The target is a putative pre-16S rRNA nuclease from Pseudomonadota, with the sequence: MILAFDYGTQKIGVASGNELLGTATPLKALPCKNTQPNWDDIAALLKEWEPEALVVGLPLNMDGSDSESTVRARKFANRLHGRFGKKVWLIDERLSTREARERTGIKKADSRVDSMAAVIIAEGFFAGDAKVF

The starting binder is an antibody Fv, numbered sequentially along each chain: VH: QVQLQQSGAELVKPGASVKLSCKASGYTFTSYEIQWVKQRPGQGLEWIGEIFTSEGSTNYNQKFKGKATLTVDTSSSTAYMQLSSLTSEDSAVYYCANGDFYFKYWGQGTTLTVSS VL: DVVMTQTPLSLPVSLGDQASISCRSSQSLQDVSGSYELHWYLQKPGQSPKLLIYKASNRFSGVPDRFSGSGSGTDFTLKISRVEAEDLGVYFCSQDFYDIVTFGGGTKLEIK

Predicted starting complex, target first:
């Protein structure tokens, strides 16, 4: 199983994923203080779920360049890897597939639920879309 | 050409505060973080902290929490560092640099002298 | 905090010599992509530092090809194939992989 993360400055969306089934479930988002993750919260999550790998979304600009959010997500992924020794995958969030979902009005992309973004990230990982690094 | 122009040398008394500036030109200010570094005479480099320039969020070296406060003014493409409760240990050259992961271009440095 | 240890502290050379500077980190600097988040700077006398090498082995724009970086894990090396007068100064390694940036103590490259 995996854990997927949608890093944000106020909170971090989290989803658990079953790689065998290709399904993801939103978990409770983790709050940040002064844009910093609570690393004890993340440690507890990893202890509870014992994931084989972690997945972090990269919110790239449409031209493939890093945005400020992309830089934060890359730093977060590096800290996950360094602190916990887990394999971390980066998933490109640019949207040929995801834009189609949003343009069709798919409610799961509703920004009111940060952990739903982490579900989308996990689904992209299972689909093999843009396991970019 | 990328340029970071820092404010001039400062001579201040212990217990005072000072605000140092770093004006950026030659690139889009909000595309890169601004980093701040301290160098005491004859010493190495010590990272103070960073600021994300579009929204103003910060990350500090624990040694400088409470000492340094980083801010930006995007309309003037200027980053600031305020140093408070100054002591002789704060006498140093202070650099700003741009870059997210490594420090690409550096300012010329501002010399701060705290004299009793 | 990640401790960055540079050796030697001082490296006297003759112009035209090869120079080699070592940097060791207390923890691995390998990032999620397999790259190394280890960087090298040169501070010439009276100047601010300038970026030379990023991610262990990549020369920054305008850096002559006589500079090369190598290494992996915790052990990194900067080499200068033929030292020129403009190469004199203090070399710093740094890491930005963990929560704070740390620098090595510096290596002064100077004339014998």
């Amino acid at each position: 199983m995996i854990l997927a993360f949608d890093y944000g400055t106020q909170k971090i969306g989290v989803a658990s994923g079953n790689e065998l089934l290709g399904t993801a479930t939103p978990l409770k988002a983790l709050p940040c203080k002064n844009t910093q993750p609570n690393w004890d919260d993340i440690a507890a999550l990893l202890k509870e779920w014992e994931p084989e790998a972690l997945v972090v979304g990269l919110p790239l600009n449409m031209d493939g360049s890093d945005s400020e959010s992309t830089v934060r997500a890359r730093k977060f992924a590096n800290r996950l890897h360094g602190r916990f020794g887990k394999k971390v995958w980066l998933i490109d969030e640019r949207l040929s597939t995801r834009e189609a979902r949003e343009r069709t009005g798919i409610k799961k992309a509703d920004s009111r639920v940060d952990s739903m973004a982490a579900v989308i990230i996990a689904e992209g990982f299972f689909a093999g879309d843009a396991k970019v690094f | 050409q990328v340029q970071l122009q820092q404010s001039g040398a400062e001579l201040v008394k212990p217990g005072a505060s000072v605000k140092l500036s770093c004006k950026a030109s030659g690139y889009t200010f909000t595309s890169y973080e601004i980093q701040w570094v301290k160098q005491r005479p004859g010493q190495g480099l010590e990272w103070i902290g960073e600021i994300f320039t579009s929204e103003g969020s910060t990350n500090y070296n624990q040694k400088f929490k409470g000492k340094a406060t980083l801010t930006v003014d995007t309309s003037s493409s200027t980053a600031y560092m305020q140093l408070s409760s100054l002591t002789s240990e704060d006498s140093a050259v202070y650099y700003c640099a741009n870059g997210d992961f490594y420090f690409k271009y550096w300012g010329q440095g501002t010399t701060l002298t705290v004299s009793s | 905090d990640v401790v960055m240890t540079q050796t030697p502290l001082s490296l006297p050379v003759s112009l035209g010599d090869q120079a080699s500077i070592s940097c060791r980190s207390s923890q691995s600097l390998q990032d999620v992509s397999g790259s190394y988040e280890l960087h090298w700077y040169l501070q010439k006398p009276g100047q601010s530092p300038k970026l030379l090498i990023y991610k262990a082995s990549n020369r920054f724009s305008g850096v002559p090809d006589r500079f090369s970086g190598s290494g992996s894990g915790t052990d990194f090396t900067l080499k200068i194939s033929r030292v020129e007068a403009e190469d004199l100064g203090v070399y710093f390694c740094s890491q930005d992989f963990y929560d704070i940036v740390t620098f090595g103590g510096g290596t002064k490259l100077e004339i014998k």

All structures and changes in binding described here are computed, and none has been measured.

Carrying VL S33W + VL E37L, the first mutant is predicted to attach to the target far less firmly. In the starting design, VL Ser33 in CDR-L1 rests against target Phe133, and VL Glu37 grazes target Asn78. The mutant cannot be placed reliably on the target, so its contacts are unknown. Tryptophan may be too bulky for the space beside Phe133, but its effect cannot be separated from the loss of the glutamate. The starting sequence remains the working design.

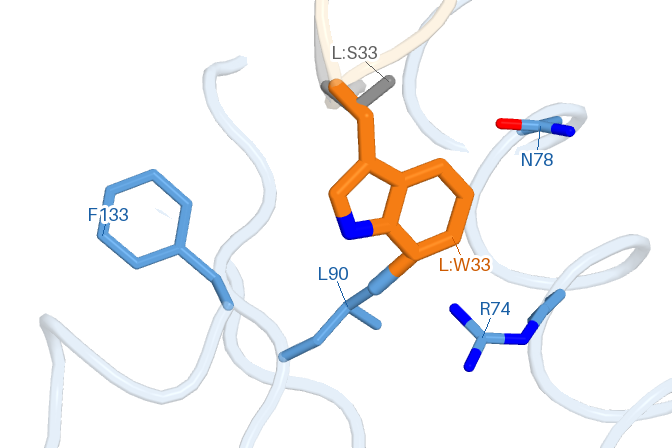
VL S33W near target Arg74, Asn78, Leu90 and Phe133, with the old side chain in gray, the new one in orange and target residues in blue. Each close-up shows one of several predicted models, with close polar atoms joined by dashes; some don't hold up in repeat predictions, and the text doesn't count them.

After VL F97L, predicted binding improves. VL Phe97 in CDR-L3 lies against target Asn78 and Gly82, whereas leucine keeps only the contact with Asn78. The contacts alone do not explain the gain, although a smaller aliphatic side chain may let the loop settle more comfortably against this helix. The substitution enters the working design.

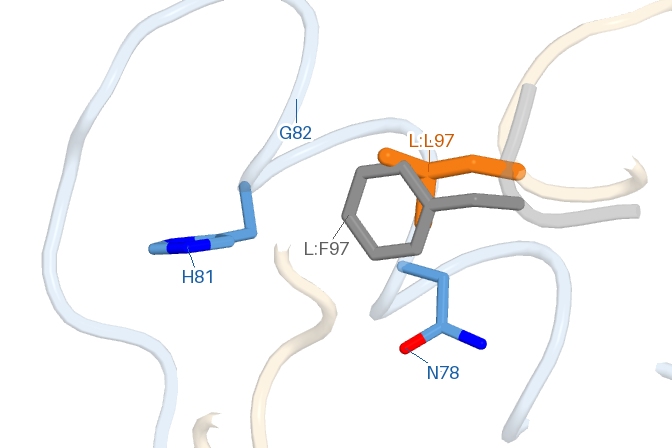
VL F97L beside target Asn78, His81 and Gly82.

With VH F101I + VL L97F in place, the binder is expected to bind much worse. In the working design, VH Phe101 in CDR-H3 covers target Val71, Arg74 and Lys75, and VL Leu97 meets target Asn78. No dependable complex emerges for the mutant. Restoring VL Phe97 undoes the preceding gain and presumably accounts for part of the loss. Isoleucine may also be a poor replacement for a flat ring lying along the long arginine and lysine side chains. Neither substitution is kept.

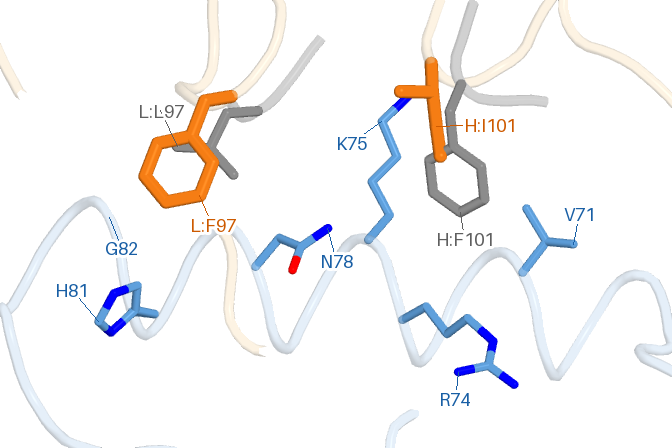
VH F101I + VL L97F with target Val71, Arg74, Lys75, Asn78, His81 and Gly82.

According to the structural model, VL D31T + VL L97Y greatly decreases binding. VL Asp31 originally makes only glancing contact with target Asn78 and His81, and VL Leu97 also lies against Asn78. The mutant's position is too uncertain to assign new contacts. Tyrosine returns an aromatic ring to a site where leucine is preferred to phenylalanine, but the removal of the aspartate could equally be responsible. The working design is unchanged.

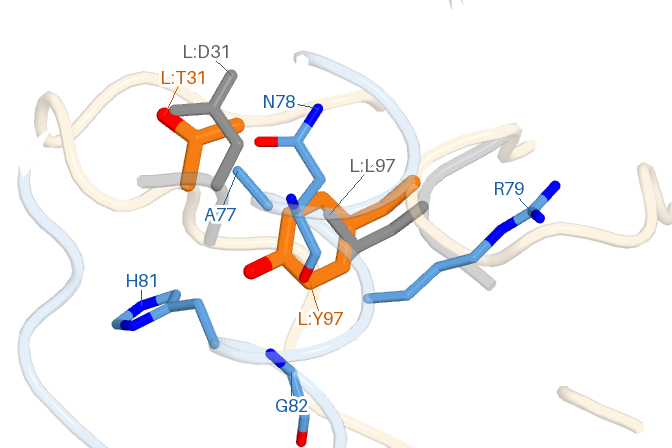
VL D31T + VL L97Y, superimposed on the earlier design's pose, near target Ala77, Asn78, Arg79, His81 and Gly82.

Carrying VL D31V alone, the binder is predicted to hold the target far more weakly. The slight contacts of VL Asp31 with target Asn78 and His81 hardly account for such a loss, and the mutant has no well-defined bound arrangement to inspect. Aspartate may support the shape of CDR-L1 or complement the positive charge of this target face. Valine, like the threonine just tested, is uncharged and branched close to the backbone, and might serve neither purpose. VL Asp31 is retained.

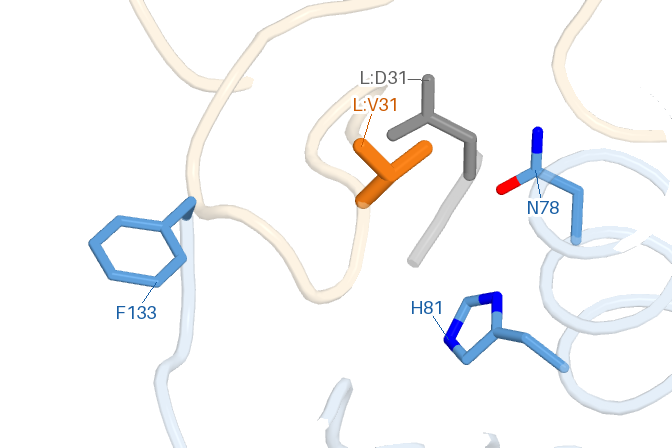
VL D31V beside target Asn78, His81 and Phe133.

After VH F52I, computed binding deteriorates sharply. VH Phe52 in CDR-H2 spans target Glu68, Val71 and Arg72, on neighbouring turns of a helix. With isoleucine, the Fv finds no convincing placement. A shorter, branched side chain probably cannot cover the same surface, which suggests that hydrophobicity alone is insufficient here. The working design keeps its phenylalanine.

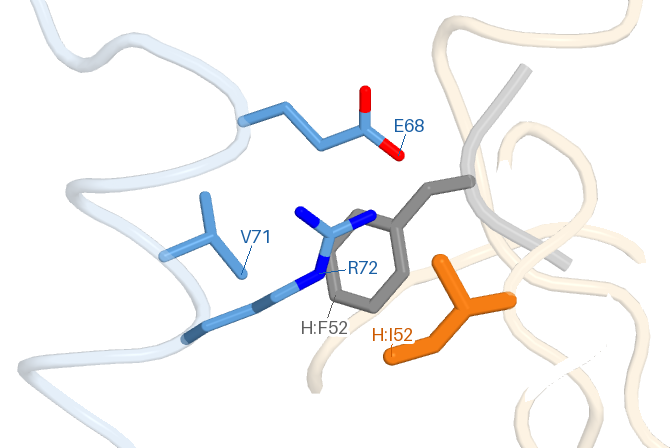
VH F52I with target Glu68, Val71 and Arg72.

With VH N59H + VL D99L in place, the binder is expected to bind far worse. Before the change, VH Asn59 hydrogen-bonds to target Gln36, and VL Asp99 forms salt bridges with target Arg79 and Arg83. The modelled mutant complex is unreliable, but leucine cannot supply the charge that pairs with these arginines. That is a plausible cause, although the larger histidine may also disturb the contact with Gln36. Both substitutions are discarded.

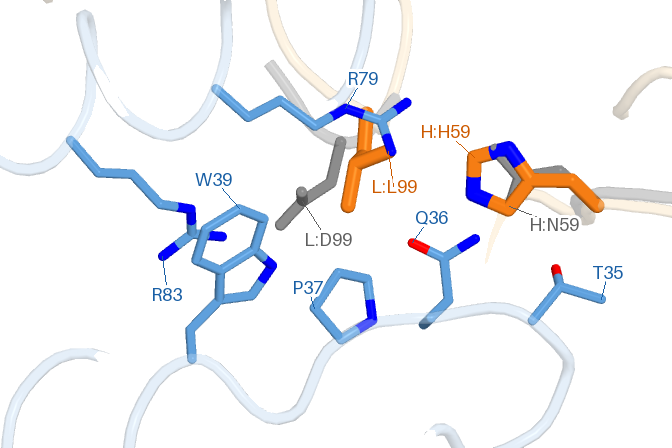
VH N59H + VL D99L, superimposed on the earlier design's pose, near target Thr35, Gln36, Trp39, Arg79 and Arg83.

In the model, VH T58S + VL S33N increases binding. VL Ser33 only brushes target Val132 and Phe133 in the working design, whereas asparagine sits against Val132 and hydrogen-bonds to the backbone of Phe133. In CDR-H2, the backbone hydrogen bond from VH Thr58 to target Thr35 gives way to light contact between the serine and target Asn34 and Thr35, while VH Asn59 gains a hydrogen bond to Thr35. Since VH largely exchanges one bond for another, the longer polar reach of VL Asn33 is an attractive explanation, but the two effects are not isolated. Both substitutions are carried forward.

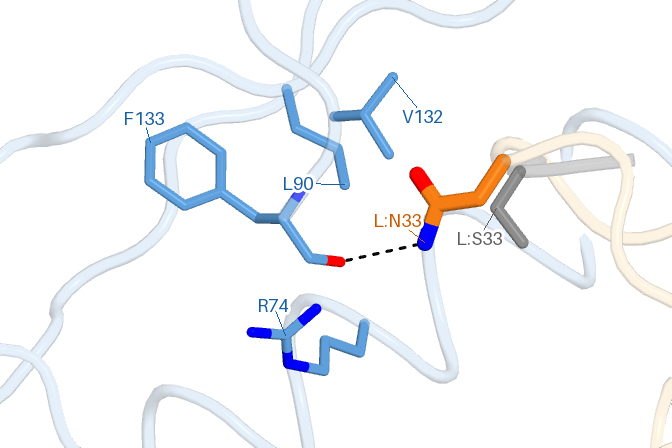
VL S33N near target Arg74, Leu90, Val132 and Phe133.

Carrying VH S57I + VH D100Q, the binder is predicted to attach more firmly. The hydrogen bond from VH Ser57 to target Arg72 is lost, and isoleucine makes only marginal contact with target Thr9, Thr35 and Arg72. VH Gln100 behaves as the aspartate does, lying against target Val71 and bonding through its own backbone to target Lys75. These contacts offer no clear reason for the gain. A neutral amide may be easier to bury beside valine than a carboxylate, or isoleucine may add some nonpolar cover. The pair joins the working design.

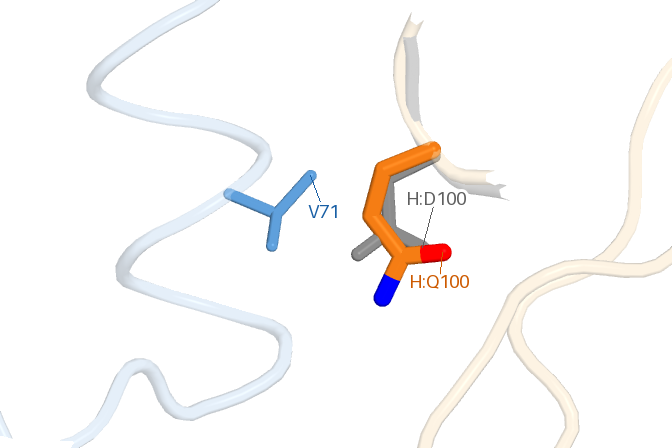
VH D100Q beside target Val71.

After VH F52Q, predicted binding falls steeply. Glutamine stays against target Glu68 and Arg72, and adds hydrogen bonds to Arg72 and the backbone of Glu68, but it loses the phenylalanine's contact with target Val71. Nearby, VH Glu55 no longer packs against Glu68, and VH Asn59 loses its bonds to target Thr35 and Gln36. Together with the isoleucine result, this suggests that the aromatic ring seats CDR-H2 as a whole, a role for which new local hydrogen bonds do not compensate. VH Phe52 stays.

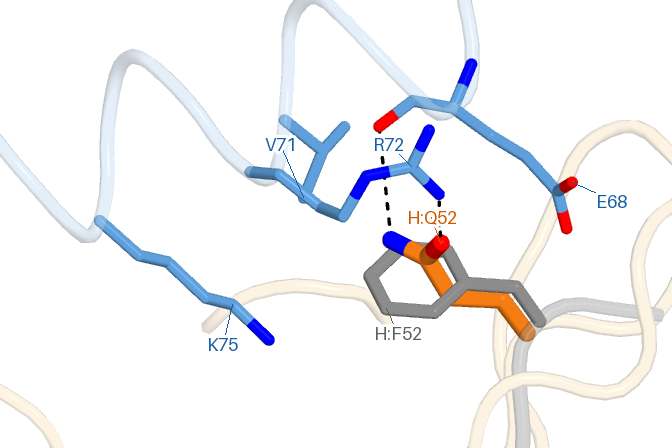
VH F52Q with target Glu68, Val71, Arg72 and Lys75.

With VH I57P in place, the binder is expected to bind less well. Proline preserves the isoleucine's faint contacts with target Thr35 and Arg72 but not with target Thr9, and the hydrogen bond between VL Asp99 and target Trp39 also disappears. Because proline restricts the backbone, it may alter the loop enough to shift the Fv on the target. The working design retains VH Ile57.

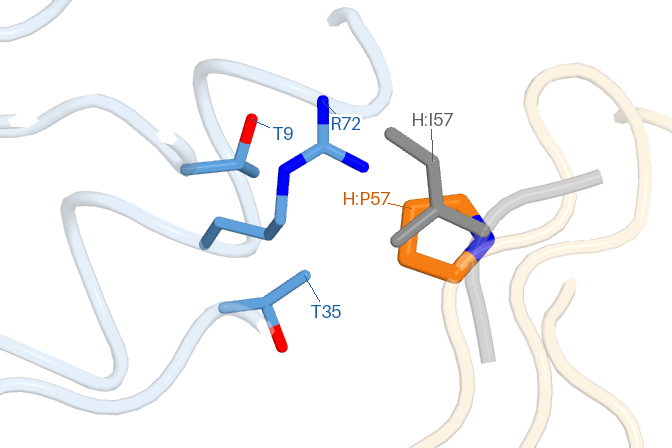
VH I57P near target Thr9, Thr35 and Arg72.

According to the model, VL Q30S + VL D99Y strongly decreases binding. VL Gln30 merely skims target His81, whereas VL Asp99 hydrogen-bonds to target Trp39 and pairs with target Arg79 and Arg83. No trustworthy contacts can be read from the mutant. As with the earlier leucine, a large loss accompanies replacement of this aspartate by a bigger, uncharged residue. This points to a need for the carboxylate, though each mutant carries a second substitution. Neither change is adopted.

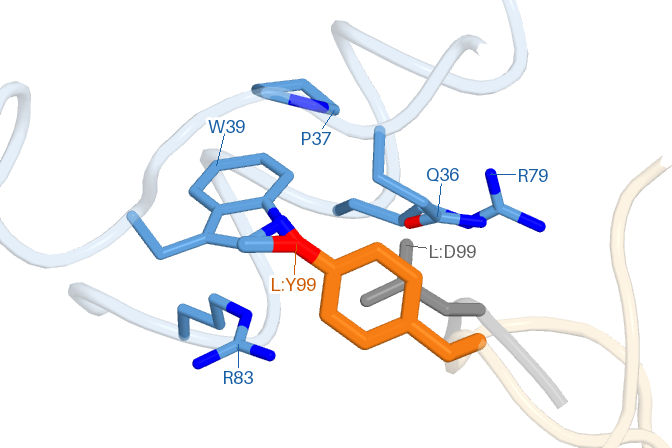
VL D99Y with target Gln36, Pro37, Trp39, Arg79 and Arg83.

Carrying VH N59D + VL Y98T, the binder is predicted to attach less firmly. VH Asp59 maintains the asparagine's hydrogen bonds to target Thr35 and Gln36. VL Tyr98, however, lies over target Gly82 and Arg83 and bonds through its backbone to target Arg79, while threonine only just reaches Arg79. Glycine leaves an open patch of helix that a ring can cover, so lost packing is the more visible explanation, although the added charge in VH may contribute. The mutant is set aside.

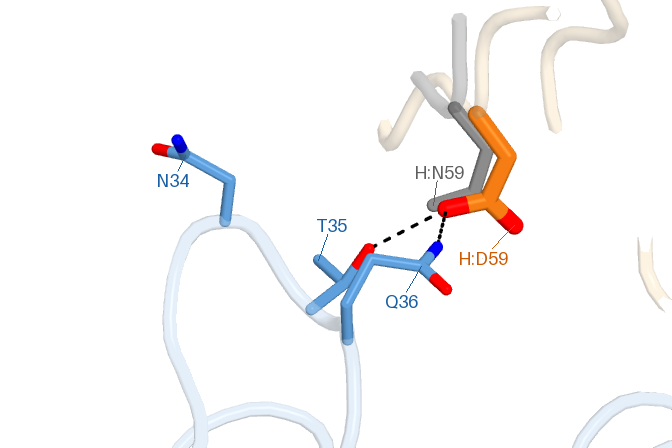
VH N59D beside target Asn34, Thr35 and Gln36.

After VL V32P + VL N33R, computed binding deteriorates greatly. VL Val32 nestles among target Ala77, His81, Val88 and Leu90 and makes a backbone hydrogen bond to target Asn78. Proline, which has no amide hydrogen to donate, still contacts most of this patch but loses both that bond and Leu90. Arginine leans on target Phe133 without reproducing the bond from VL Asn33 to its backbone. Either loss could loosen CDR-L1, and neither substitution is kept.

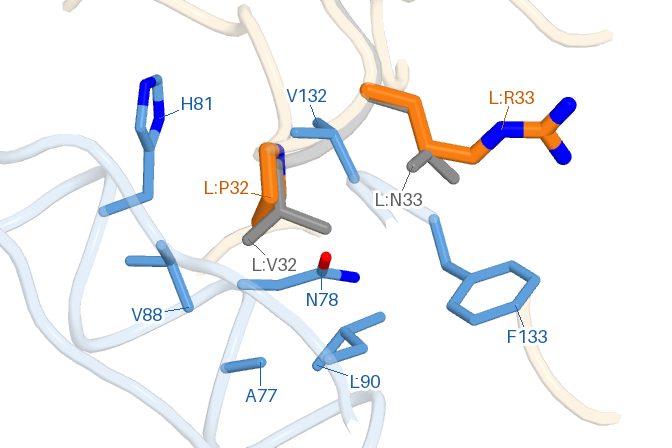
VL V32P + VL N33R with target Ala77, Asn78, His81, Val88, Leu90, Val132 and Phe133.

The best design overall therefore carries VH S57I + T58S + D100Q and VL S33N + F97L. It is predicted to bind far better than the starting Fv, and its interface is modelled with confidence.

Its sequence is: VH: QVQLQQSGAELVKPGASVKLSCKASGYTFTSYEIQWVKQRPGQGLEWIGEIFTSEGISNYNQKFKGKATLTVDTSSSTAYMQLSSLTSEDSAVYYCANGQFYFKYWGQGTTLTVSS VL: DVVMTQTPLSLPVSLGDQASISCRSSQSLQDVNGSYELHWYLQKPGQSPKLLIYKASNRFSGVPDRFSGSGSGTDFTLKISRVEAEDLGVYFCSQDLYDIVTFGGGTKLEIK

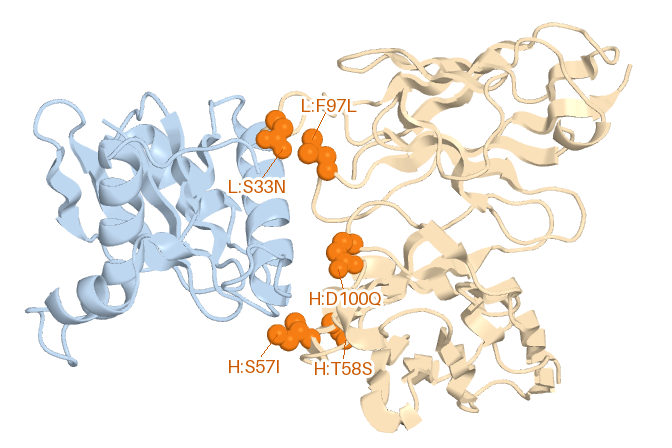
The final complex, with the target in pale blue, the binder in pale orange and the side chains that differ from the start as orange spheres.

The predictions favor a binder that meets the target's basic helical face with acidic side chains: VH Glu33 and Glu50 at target Lys75, VH Glu55 at target Arg72, and VL Asp99 at target Arg79 and Arg83. They favor aromatic rings along the same face, most clearly VH Phe52 over target Glu68, Val71 and Arg72. VH Phe101 and VL Tyr98 appear to play similar roles, on the weaker evidence of paired substitutions. Smaller aliphatic residues suit VL position 97, where leucine meets target Asn78, and apparently VL position 32, where valine fills the patch around target Val88 and Leu90. Neutral amides complete the preferred interface, with VL Asn33 at the backbone of target Phe133, VH Asn59 at target Thr35 and Gln36, and VH Gln100 beside target Val71.

The predictions also favor keeping VL Asp31, despite its scant contact. They argue against replacing the ring at VH position 52, restoring one at VL position 97 or placing proline at VH position 57. Less directly, they disfavor removing the charge at VL position 99, introducing proline at VL position 32 and putting a large side chain at VL position 33.